# Mutations in a nanobody designed against a TlpA family protein disulfide reductase

The target was a TlpA family protein disulfide reductase from Sphingobacteriaceae.

Target sequence: MELSAQNLHSYKLITTKNDTLSRANLEEKIVLLNFWFIGCYPCMKEIPELNKIALSYKDRIMFIAISKDNSKEQINYFIKKFPFLFTQVLPNEELSKSLEITLYPTNILFNKDGKVVFKAEGYTENNLDSLKREIEKLIK

Starting nanobody (VHH), numbered sequentially along the chain: EVQLVESGGGVVQPGGSLRLSCVASRIYSIRGAMAWYRQTPGNQRDWLATILRDDVTLYADSVKGRFTVSRDNAKNTVYLQMNSLRPEDTALYYCRDDQNGYWGQGTLVTVSS

Co-folded model of the target and the binder:
Amino acid sequence: MELSAQNLHSYKLITTKNDTLSRANLEEKIVLLNFWFIGCYPCMKEIPELNKIALSYKDRIMFIAISKDNSKEQINYFIKKFPFLFTQVLPNEELSKSLEITLYPTNILFNKDGKVVFKAEGYTENNLDSLKREIEKLIK
Amino acid sequence: EVQLVESGGGVVQPGGSLRLSCVASRIYSIRGAMAWYRQTPGNQRDWLATILRDDVTLYADSVKGRFTVSRDNAKNTVYLQMNSLRPEDTALYYCRDDQNGYWGQGTLVTVSS
Repeated sequence: MELSAQNLHSYKLITTKNDTLSRANLEEKIVLLNFWFIGCYPCMKEIPELNKIALSYKDRIMFIAISKDNSKEQINYFIKKFPFLFTQVLPNEELSKSLEITLYPTNILFNKDGKVVFKAEGYTENNLDSLKREIEKLIK
Repeated sequence: EVQLVESGGGVVQPGGSLRLSCVASRIYSIRGAMAWYRQTPGNQRDWLATILRDDVTLYADSVKGRFTVSRDNAKNTVYLQMNSLRPEDTALYYCRDDQNGYWGQGTLVTVSS
């Protein structure tokens, strides 16, 4: 079985609001993809900083969080208690395998062509700082 | 081998109470996120409650106010206290380690008059 190419635009992402994000929604956009799950302690500690980033770059970057294995109901109740300003997407095994997601959290930044330009595994201050720098490069 | 074993199921009248236990094997830690689910025949497993590492709890609307999840790390055990039981609570109840993705085998709860 061949791994899929690392182009985000070839995937359909189902949100917790039952919307579909596909090529038409994703092309020509800078996208930050966050892989997480409820119970991932470092993921949850990172969320306040991710929210600050989402507010800082509102309308310039598309912010998407993809759960490893949580249901829509679980995500909706979690967010009522812990605000998470990214667009919430249901698990997508095909995308996760294609992007070789094995550690959580993982943040992946895509340029307007759907190509990976930055990937960080784990929650560290250095990873967040590097993410911010890479975002600034893409915006300018 | 990692095992999660649920117990405490049984037959109870409407309005009654049961406490379910989920015991993990000695070498397995339940300090991460743990959750309870239930399943009726022909349906997917429904999420009920989660207890996170810092003991924050989350509940589905269908059980909020009636069910309480807790844990005792010294006994390596997670509990589900079920009060004000209704016939629609009849199901097979599963414990899950949401951090590592392991399931127990389930314990049957029957609520009938």

All structures and outcomes described here were computed, not measured, and real binding may differ.

## D54->E and D98->E

The variant combining D54->E in CDR2 with D98->E in CDR3 ranked higher than the starting design and became the reference, the design on which further mutations were made. Both mutations lengthened an acidic side chain while keeping its charge. Binder position 54 had no stable target contact in either form, and position 98 only grazed target F37, I38 and Q74 before and after. The contacts did not explain the gain.

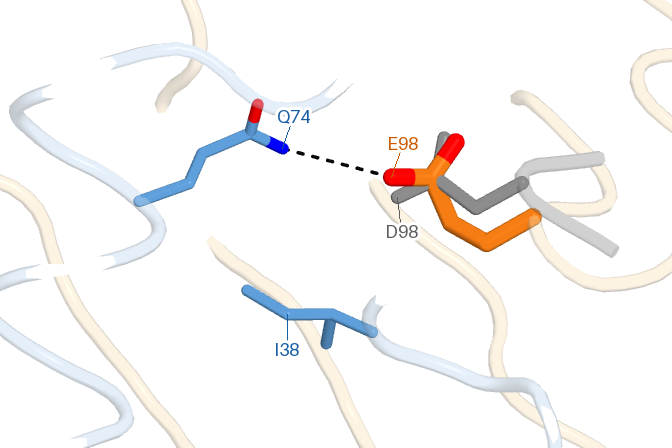
D98->E is shown near target I38 and Q74, with the old side chain in gray, the new one in orange and target residues in blue. Here and below, any dashes link polar atoms that lie close in one sampled model; the discussion ignores those that don't recur across predictions.

## R53->Q and Q99->D

Together, R53->Q in CDR2 and Q99->D in CDR3 were predicted to impair binding severely and were not kept. In the reference, binder R53 lay against target Y41, while binder Q99 lightly touched target F37, G39, C40 and Y41. The variant could not be placed reliably on the target. Losing the long arginine side chain beside the aromatic ring may have mattered, but its effect was not separated from that of the added negative charge.

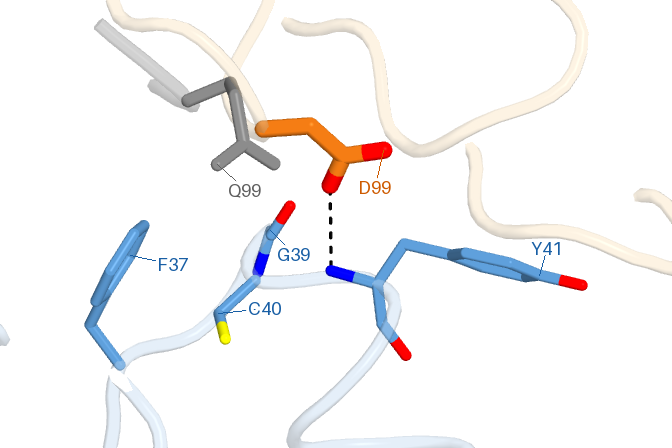
Q99->D is shown with target F37, G39, C40 and Y41.

## L52->E

The CDR2 mutation L52->E scored far below the reference and was discarded. Binder L52 had packed against target M44, F78 and F82, and no dependable binding pose was found with glutamate. A carboxylate was probably too costly to strip of water on this nonpolar patch.

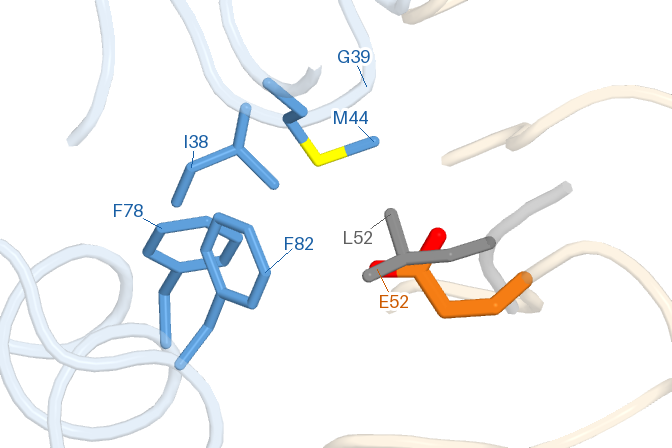
L52->E is shown among target I38, G39, M44, F78 and F82.

## Y59->R

Y59->R, in CDR2, was predicted to be neutral, and the reference was retained. Tyrosine and arginine each made only marginal contact with target Y77. This peripheral location may explain why exchanging an aromatic ring for a positive charge changed so little.

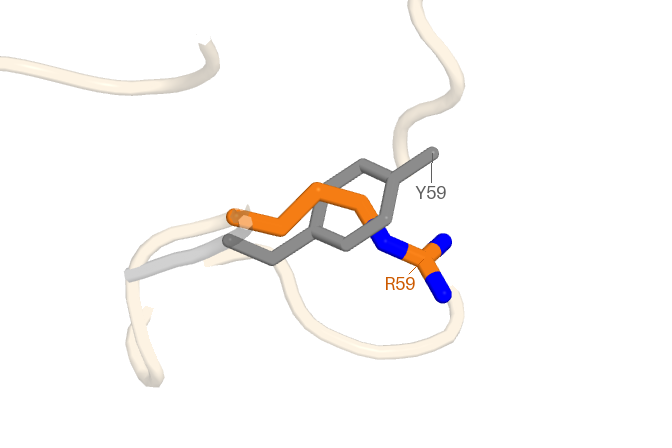
Y59->R is shown alone, with no target residue near enough to be drawn.

## L52->S

With L52->S, the binder underperformed the reference in silico by a wide margin, so leucine stayed. The packing of binder L52 against target M44, F78 and F82 gave way to an uncertain pose. Serine is uncharged but small and polar, which suggested that losing hydrophobic bulk was damaging even when no charge was introduced.

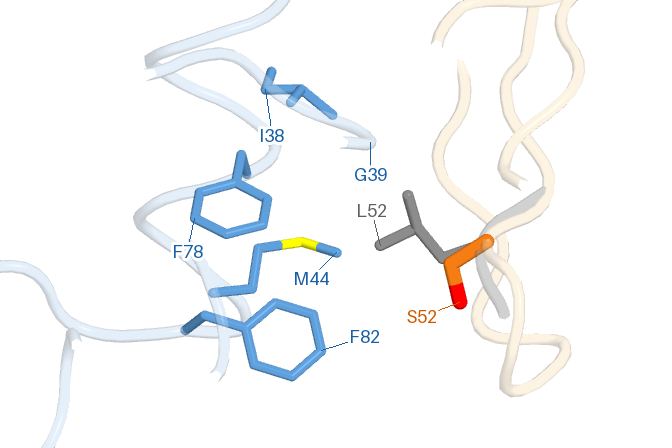
L52->S is shown with the variant laid onto the earlier design's pose, beside target I38, G39, M44, F78 and F82.

## L52->I

The L52->I variant ranked lower than the reference and was set aside. It too lacked a reliable pose, although the drop was smaller than with glutamate or serine. Isoleucine matches leucine in size and hydrophobicity but branches closer to the backbone. The fit against target M44, F78 and F82 therefore appeared to depend on shape as well.

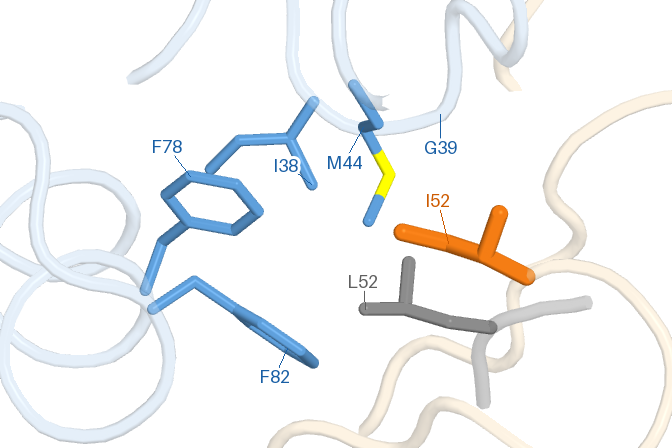
L52->I is shown with target I38, G39, M44, F78 and F82.

## L52->F and E54->D

Pairing L52->F with the reversion E54->D was predicted to be strongly deleterious, and neither was adopted. The variant had no trustworthy pose. Binder E54 had made no lasting contact, whereas L52 had rested on target M44, F78 and F82, so a poor fit of the larger, rigid ring was plausible. A contribution from the reversion could not be excluded.

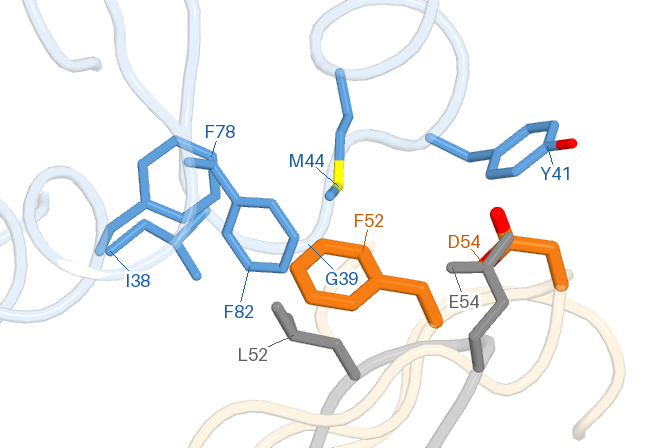
L52->F and E54->D are shown with target I38, G39, Y41, M44, F78 and F82.

## L58->M

L58->M, in CDR2, was predicted to improve binding greatly, and this variant became the reference. Leucine had packed against target F78 and K81; methionine kept F78 and engaged I38 and Y77 in place of K81. Its flexible, unbranched side chain probably reached this aliphatic and aromatic surface more easily. The gain came even though binder D61 lost a hydrogen bond and its packing with target Y77.

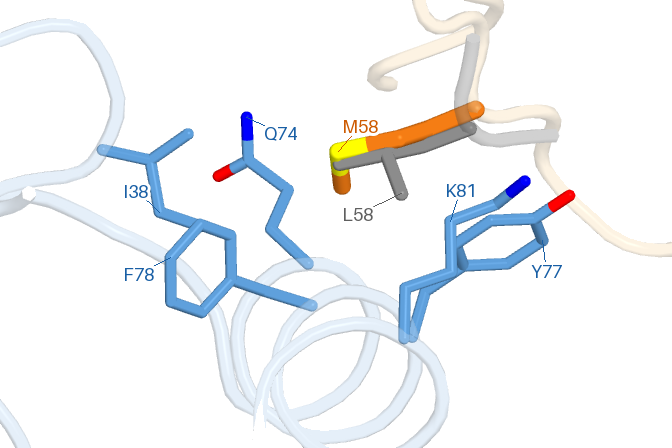
L58->M is shown among target I38, Q74, Y77, F78 and K81.

## T50->I

The CDR2 mutation T50->I ranked far lower than the reference and was dropped. Threonine had brushed target Q74, and isoleucine instead brushed target I38. In the binder framework, Y37 lost its hydrogen bond to target Q74, and W47 lost its packing against target E73. The larger side chain seemed to disturb neighboring contacts with the target helix while adding little of its own.

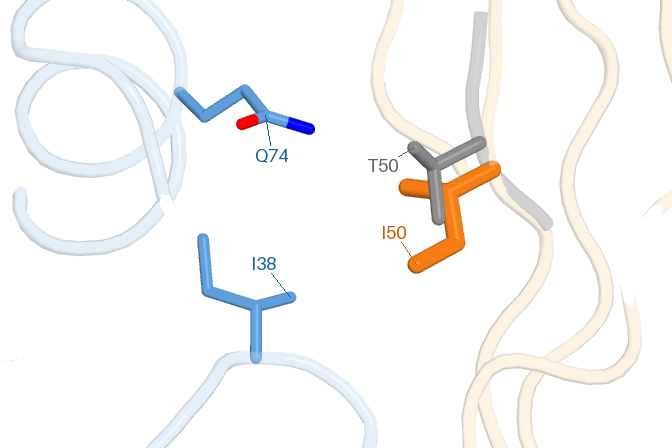
T50->I is shown beside target I38 and Q74.

## Y59->F and R96->Y

A variant carrying Y59->F in CDR2 and R96->Y in CDR3 scored below the reference and was not carried forward. Binder position 59 remained in slight contact with target Y77. The salt bridge from binder R96 to target D69 was replaced by a glancing tyrosine contact. Binder E98 gained a hydrogen bond to target Q74 but came close to the like charge of D69, and binder Q99 lost its hydrogen bond to the target Y41 backbone. Poorer charge pairing was a likely cause, although neither mutation was tested alone.

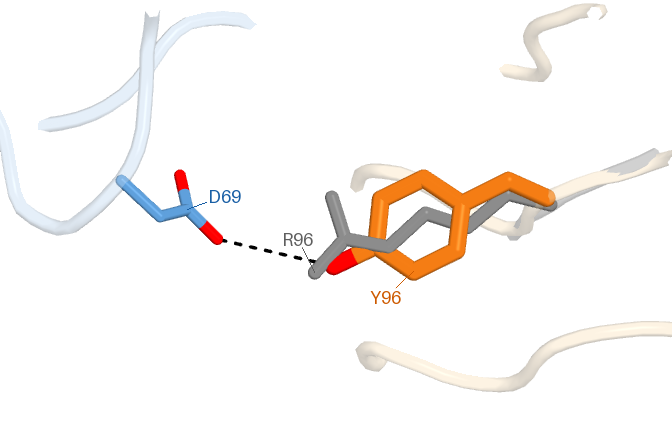
R96->Y is shown next to target D69.

## Q99->L

Q99->L was predicted to impair binding, leaving the reference unchanged. Glutamine at this CDR3 position had formed a hydrogen bond with the backbone of target Y41, whereas leucine packed against target F37. The new nonpolar contact apparently did not make up for removing a polar side chain from this location.

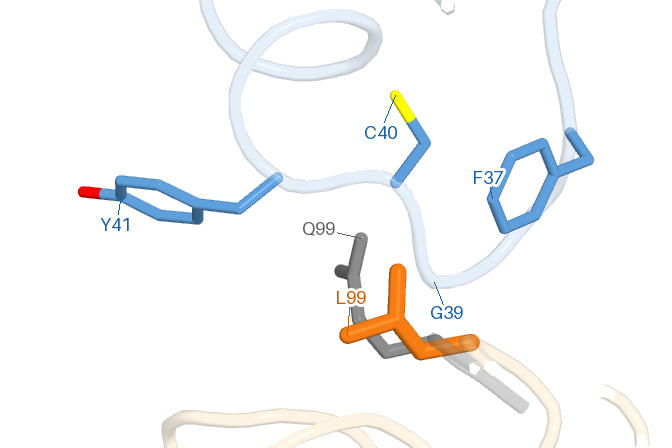
Q99->L is shown with target F37, G39, C40 and Y41.

## L52->I and R53->G

The double mutation L52->I and R53->G heavily underperformed in silico and was rejected. In the current reference, binder L52 only skimmed target I38, G39 and F82, while binder R53 packed against target Y41. The variant could not be positioned with confidence. Glycine removed the side chain that met Y41 and may have loosened CDR2. However, L52->I alone had been unfavorable in an earlier background, so both mutations may have contributed.

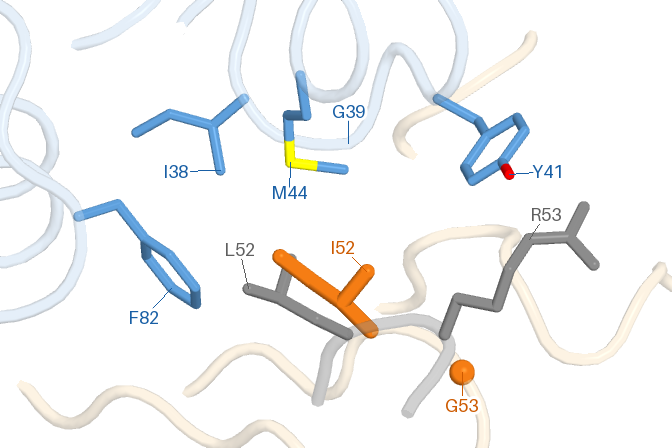
L52->I and R53->G are shown with target I38, G39, Y41, M44 and F82.

## R96->L

On its own, R96->L was predicted to be highly deleterious, and arginine was retained. Binder R96 had formed a salt bridge with target D69, while leucine made no persistent target contact. This variant isolated position 96 and supported the inference that a long, positively charged side chain was important opposite the acidic target loop residue.

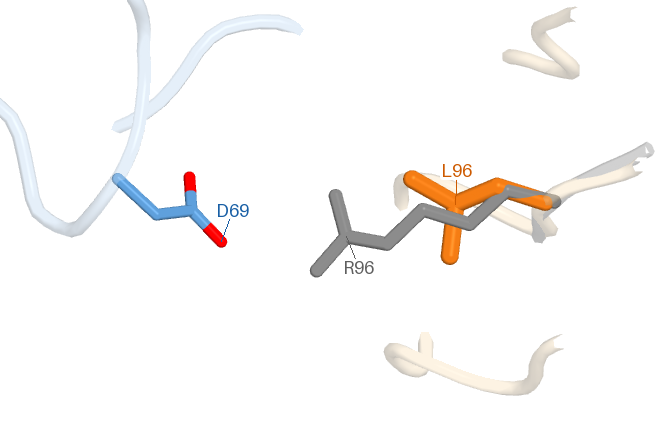
R96->L is shown next to target D69.

## A33->T and M58->L

Combining A33->T in CDR1 with the reversion M58->L gave a variant that scored far below the reference and was not kept. Binder position 33 packed against target G39 as either alanine or threonine. Binder L58 returned to target F78 and K81, giving up methionine's contacts with I38 and Y77. The earlier single mutation at position 58 made this reversal a likely cause, while the effect of threonine remained unresolved.

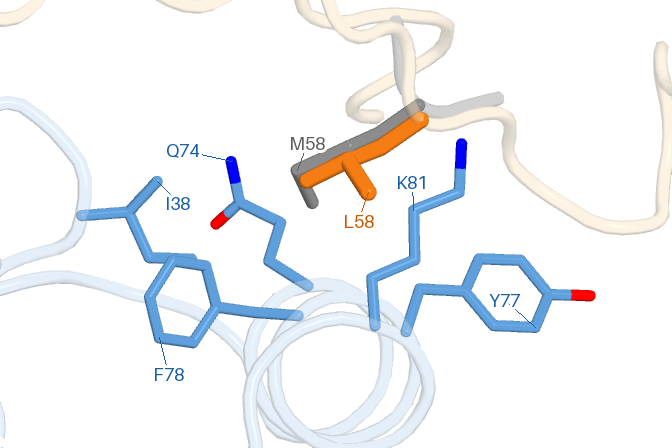
M58->L is shown among target I38, Q74, Y77, F78 and K81.

## T50->Y and Y59->I

The CDR2 pair T50->Y and Y59->I ranked much lower, and the reference stood. Where binder T50 had scarcely reached target Q74, tyrosine packed against I38 and Q74 and hydrogen-bonded to N70 and Q74. Binder position 59 still only grazed target Y77. Meanwhile, binder M58 traded target I38 for K81, and binder D61 lost both its backbone hydrogen bond to target E73 and its proximity to that like charge. The bulky tyrosine may have displaced methionine from I38, although the two mutations were not separated.

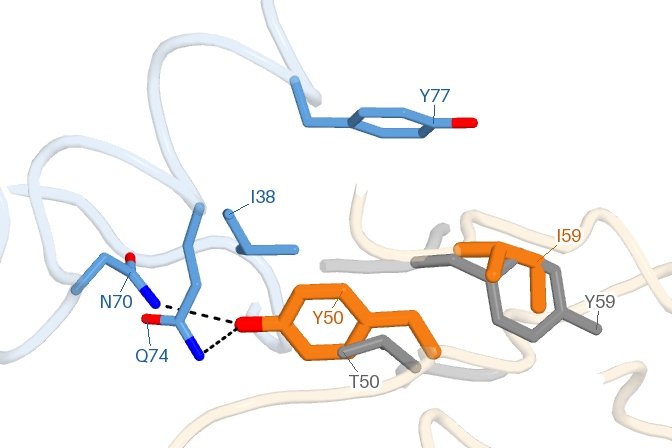
T50->Y and Y59->I are shown with target I38, N70, Q74 and Y77.

## R31->S and G101->S

With R31->S in CDR1 and G101->S in CDR3, the variant outperformed the reference in silico and replaced it. Binder position 31 had no stable target contact before or after. Binder G101 had none either, but serine formed a hydrogen bond with target K68, while binder Q99 lost its bond to the target Y41 backbone. A small hydroxyl-bearing side chain plausibly suited the lysine, but the gain could not be assigned to either mutation alone.

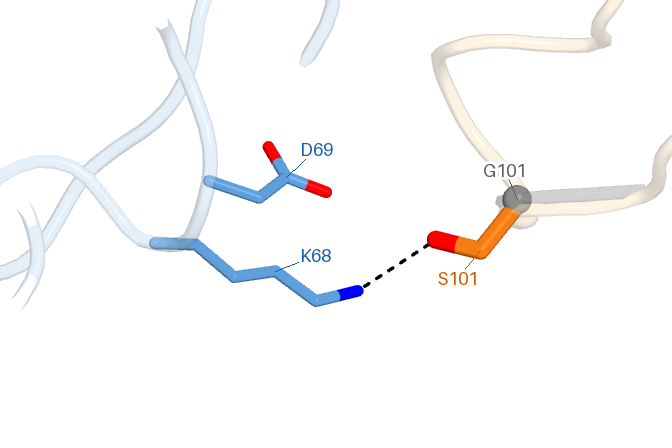
G101->S is shown near target K68 and D69.

## V56->F

The CDR2 mutation V56->F was predicted to be deleterious and was not adopted. Valine had packed against target F82, and phenylalanine extended this to F78 and K81. Binder L52 also gained packing against target I38 and M44, but binder A33 lost its packing against target G39. The larger ring may have shifted how the binder sat, offsetting the added hydrophobic contact.

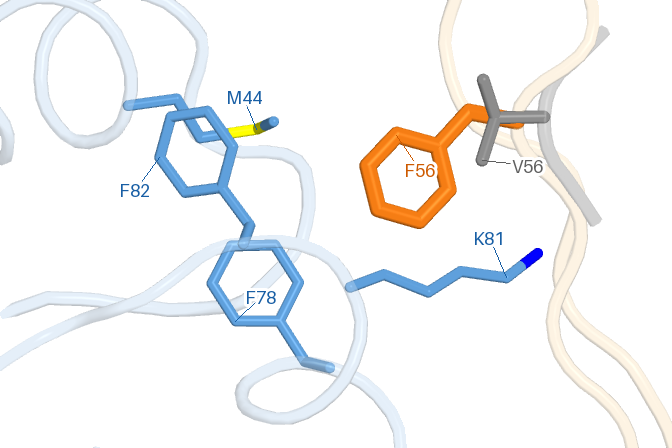
V56->F is shown with target M44, F78, K81 and F82.

## V56->F and E98->R

V56->F together with E98->R in CDR3 scored far below the reference, which was retained. Binder F56 packed against target K81, whereas valine had met F82. Binder E98 had lightly touched target F37, I38, N70 and Q74; arginine packed against F37 and formed a salt bridge with D69. Binder S101 lost its hydrogen bond to target K68. Because the drop exceeded that of V56->F alone, E98->R appeared to add a penalty, perhaps by crowding positive charge near binder R96 and target K68.

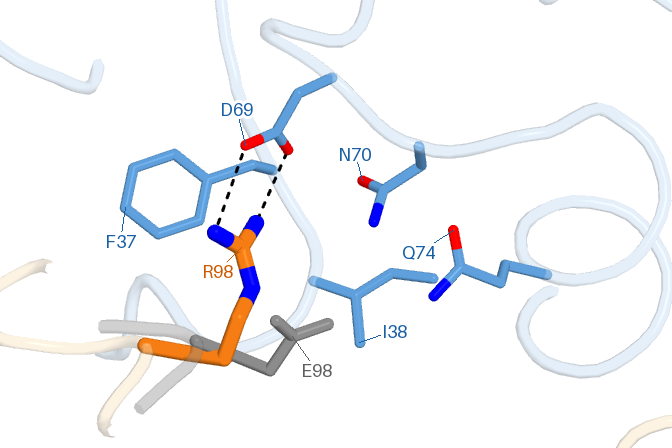
E98->R is shown with target F37, I38, D69, N70 and Q74.

## D54->E, D98->E, L58->M, R31->S and G101->S combined

The best design overall carried these five mutations and ranked far higher than the starting nanobody. Its interface was predicted with moderate confidence.

Final sequence: EVQLVESGGGVVQPGGSLRLSCVASRIYSISGAMAWYRQTPGNQRDWLATILREDVTMYADSVKGRFTVSRDNAKNTVYLQMNSLRPEDTALYYCRDEQNSYWGQGTLVTVSS

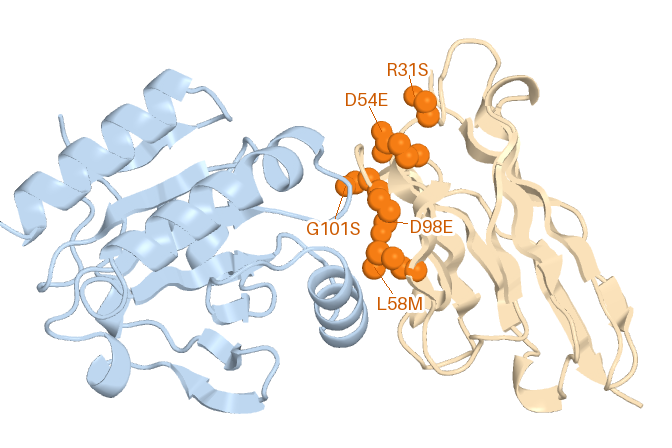
The whole final complex is shown with the target in pale blue, the binder in pale orange and the side chains that differ from the start as orange spheres.

The predictions favored a binder that met the target's nonpolar surface with closely fitting CDR2 side chains. The clearest gain came from flexible methionine at position 58, against target I38, Y77 and F78. Valine was preferred to phenylalanine at binder position 56, against target F82. Leucine was preferred at binder position 52, even though its contacts were light in a later reference.

Among polar contacts, the predictions favored arginine at binder position 96, paired with target D69. Binder R53 against target Y41 and binder S101 bonded to target K68 were supported only by paired mutations. The modelled interface also retained binder A33 against target G39, along with framework contacts to the target helix: Y37 bonded to Q74, W47 packed against E73 and Q74, and D61 made a backbone hydrogen bond with E73. These framework residues were not varied.

The predictions disfavored charged, small polar or differently branched residues at binder position 52, loss of the positive charge at 96, and leucine in place of glutamine at 99. Variants with more bulk at 50 or 56, or with arginine at 98, also ranked lower. Several of these gained contacts while losing established ones, which suggested that preserving the overall fit mattered more than enlarging the interface.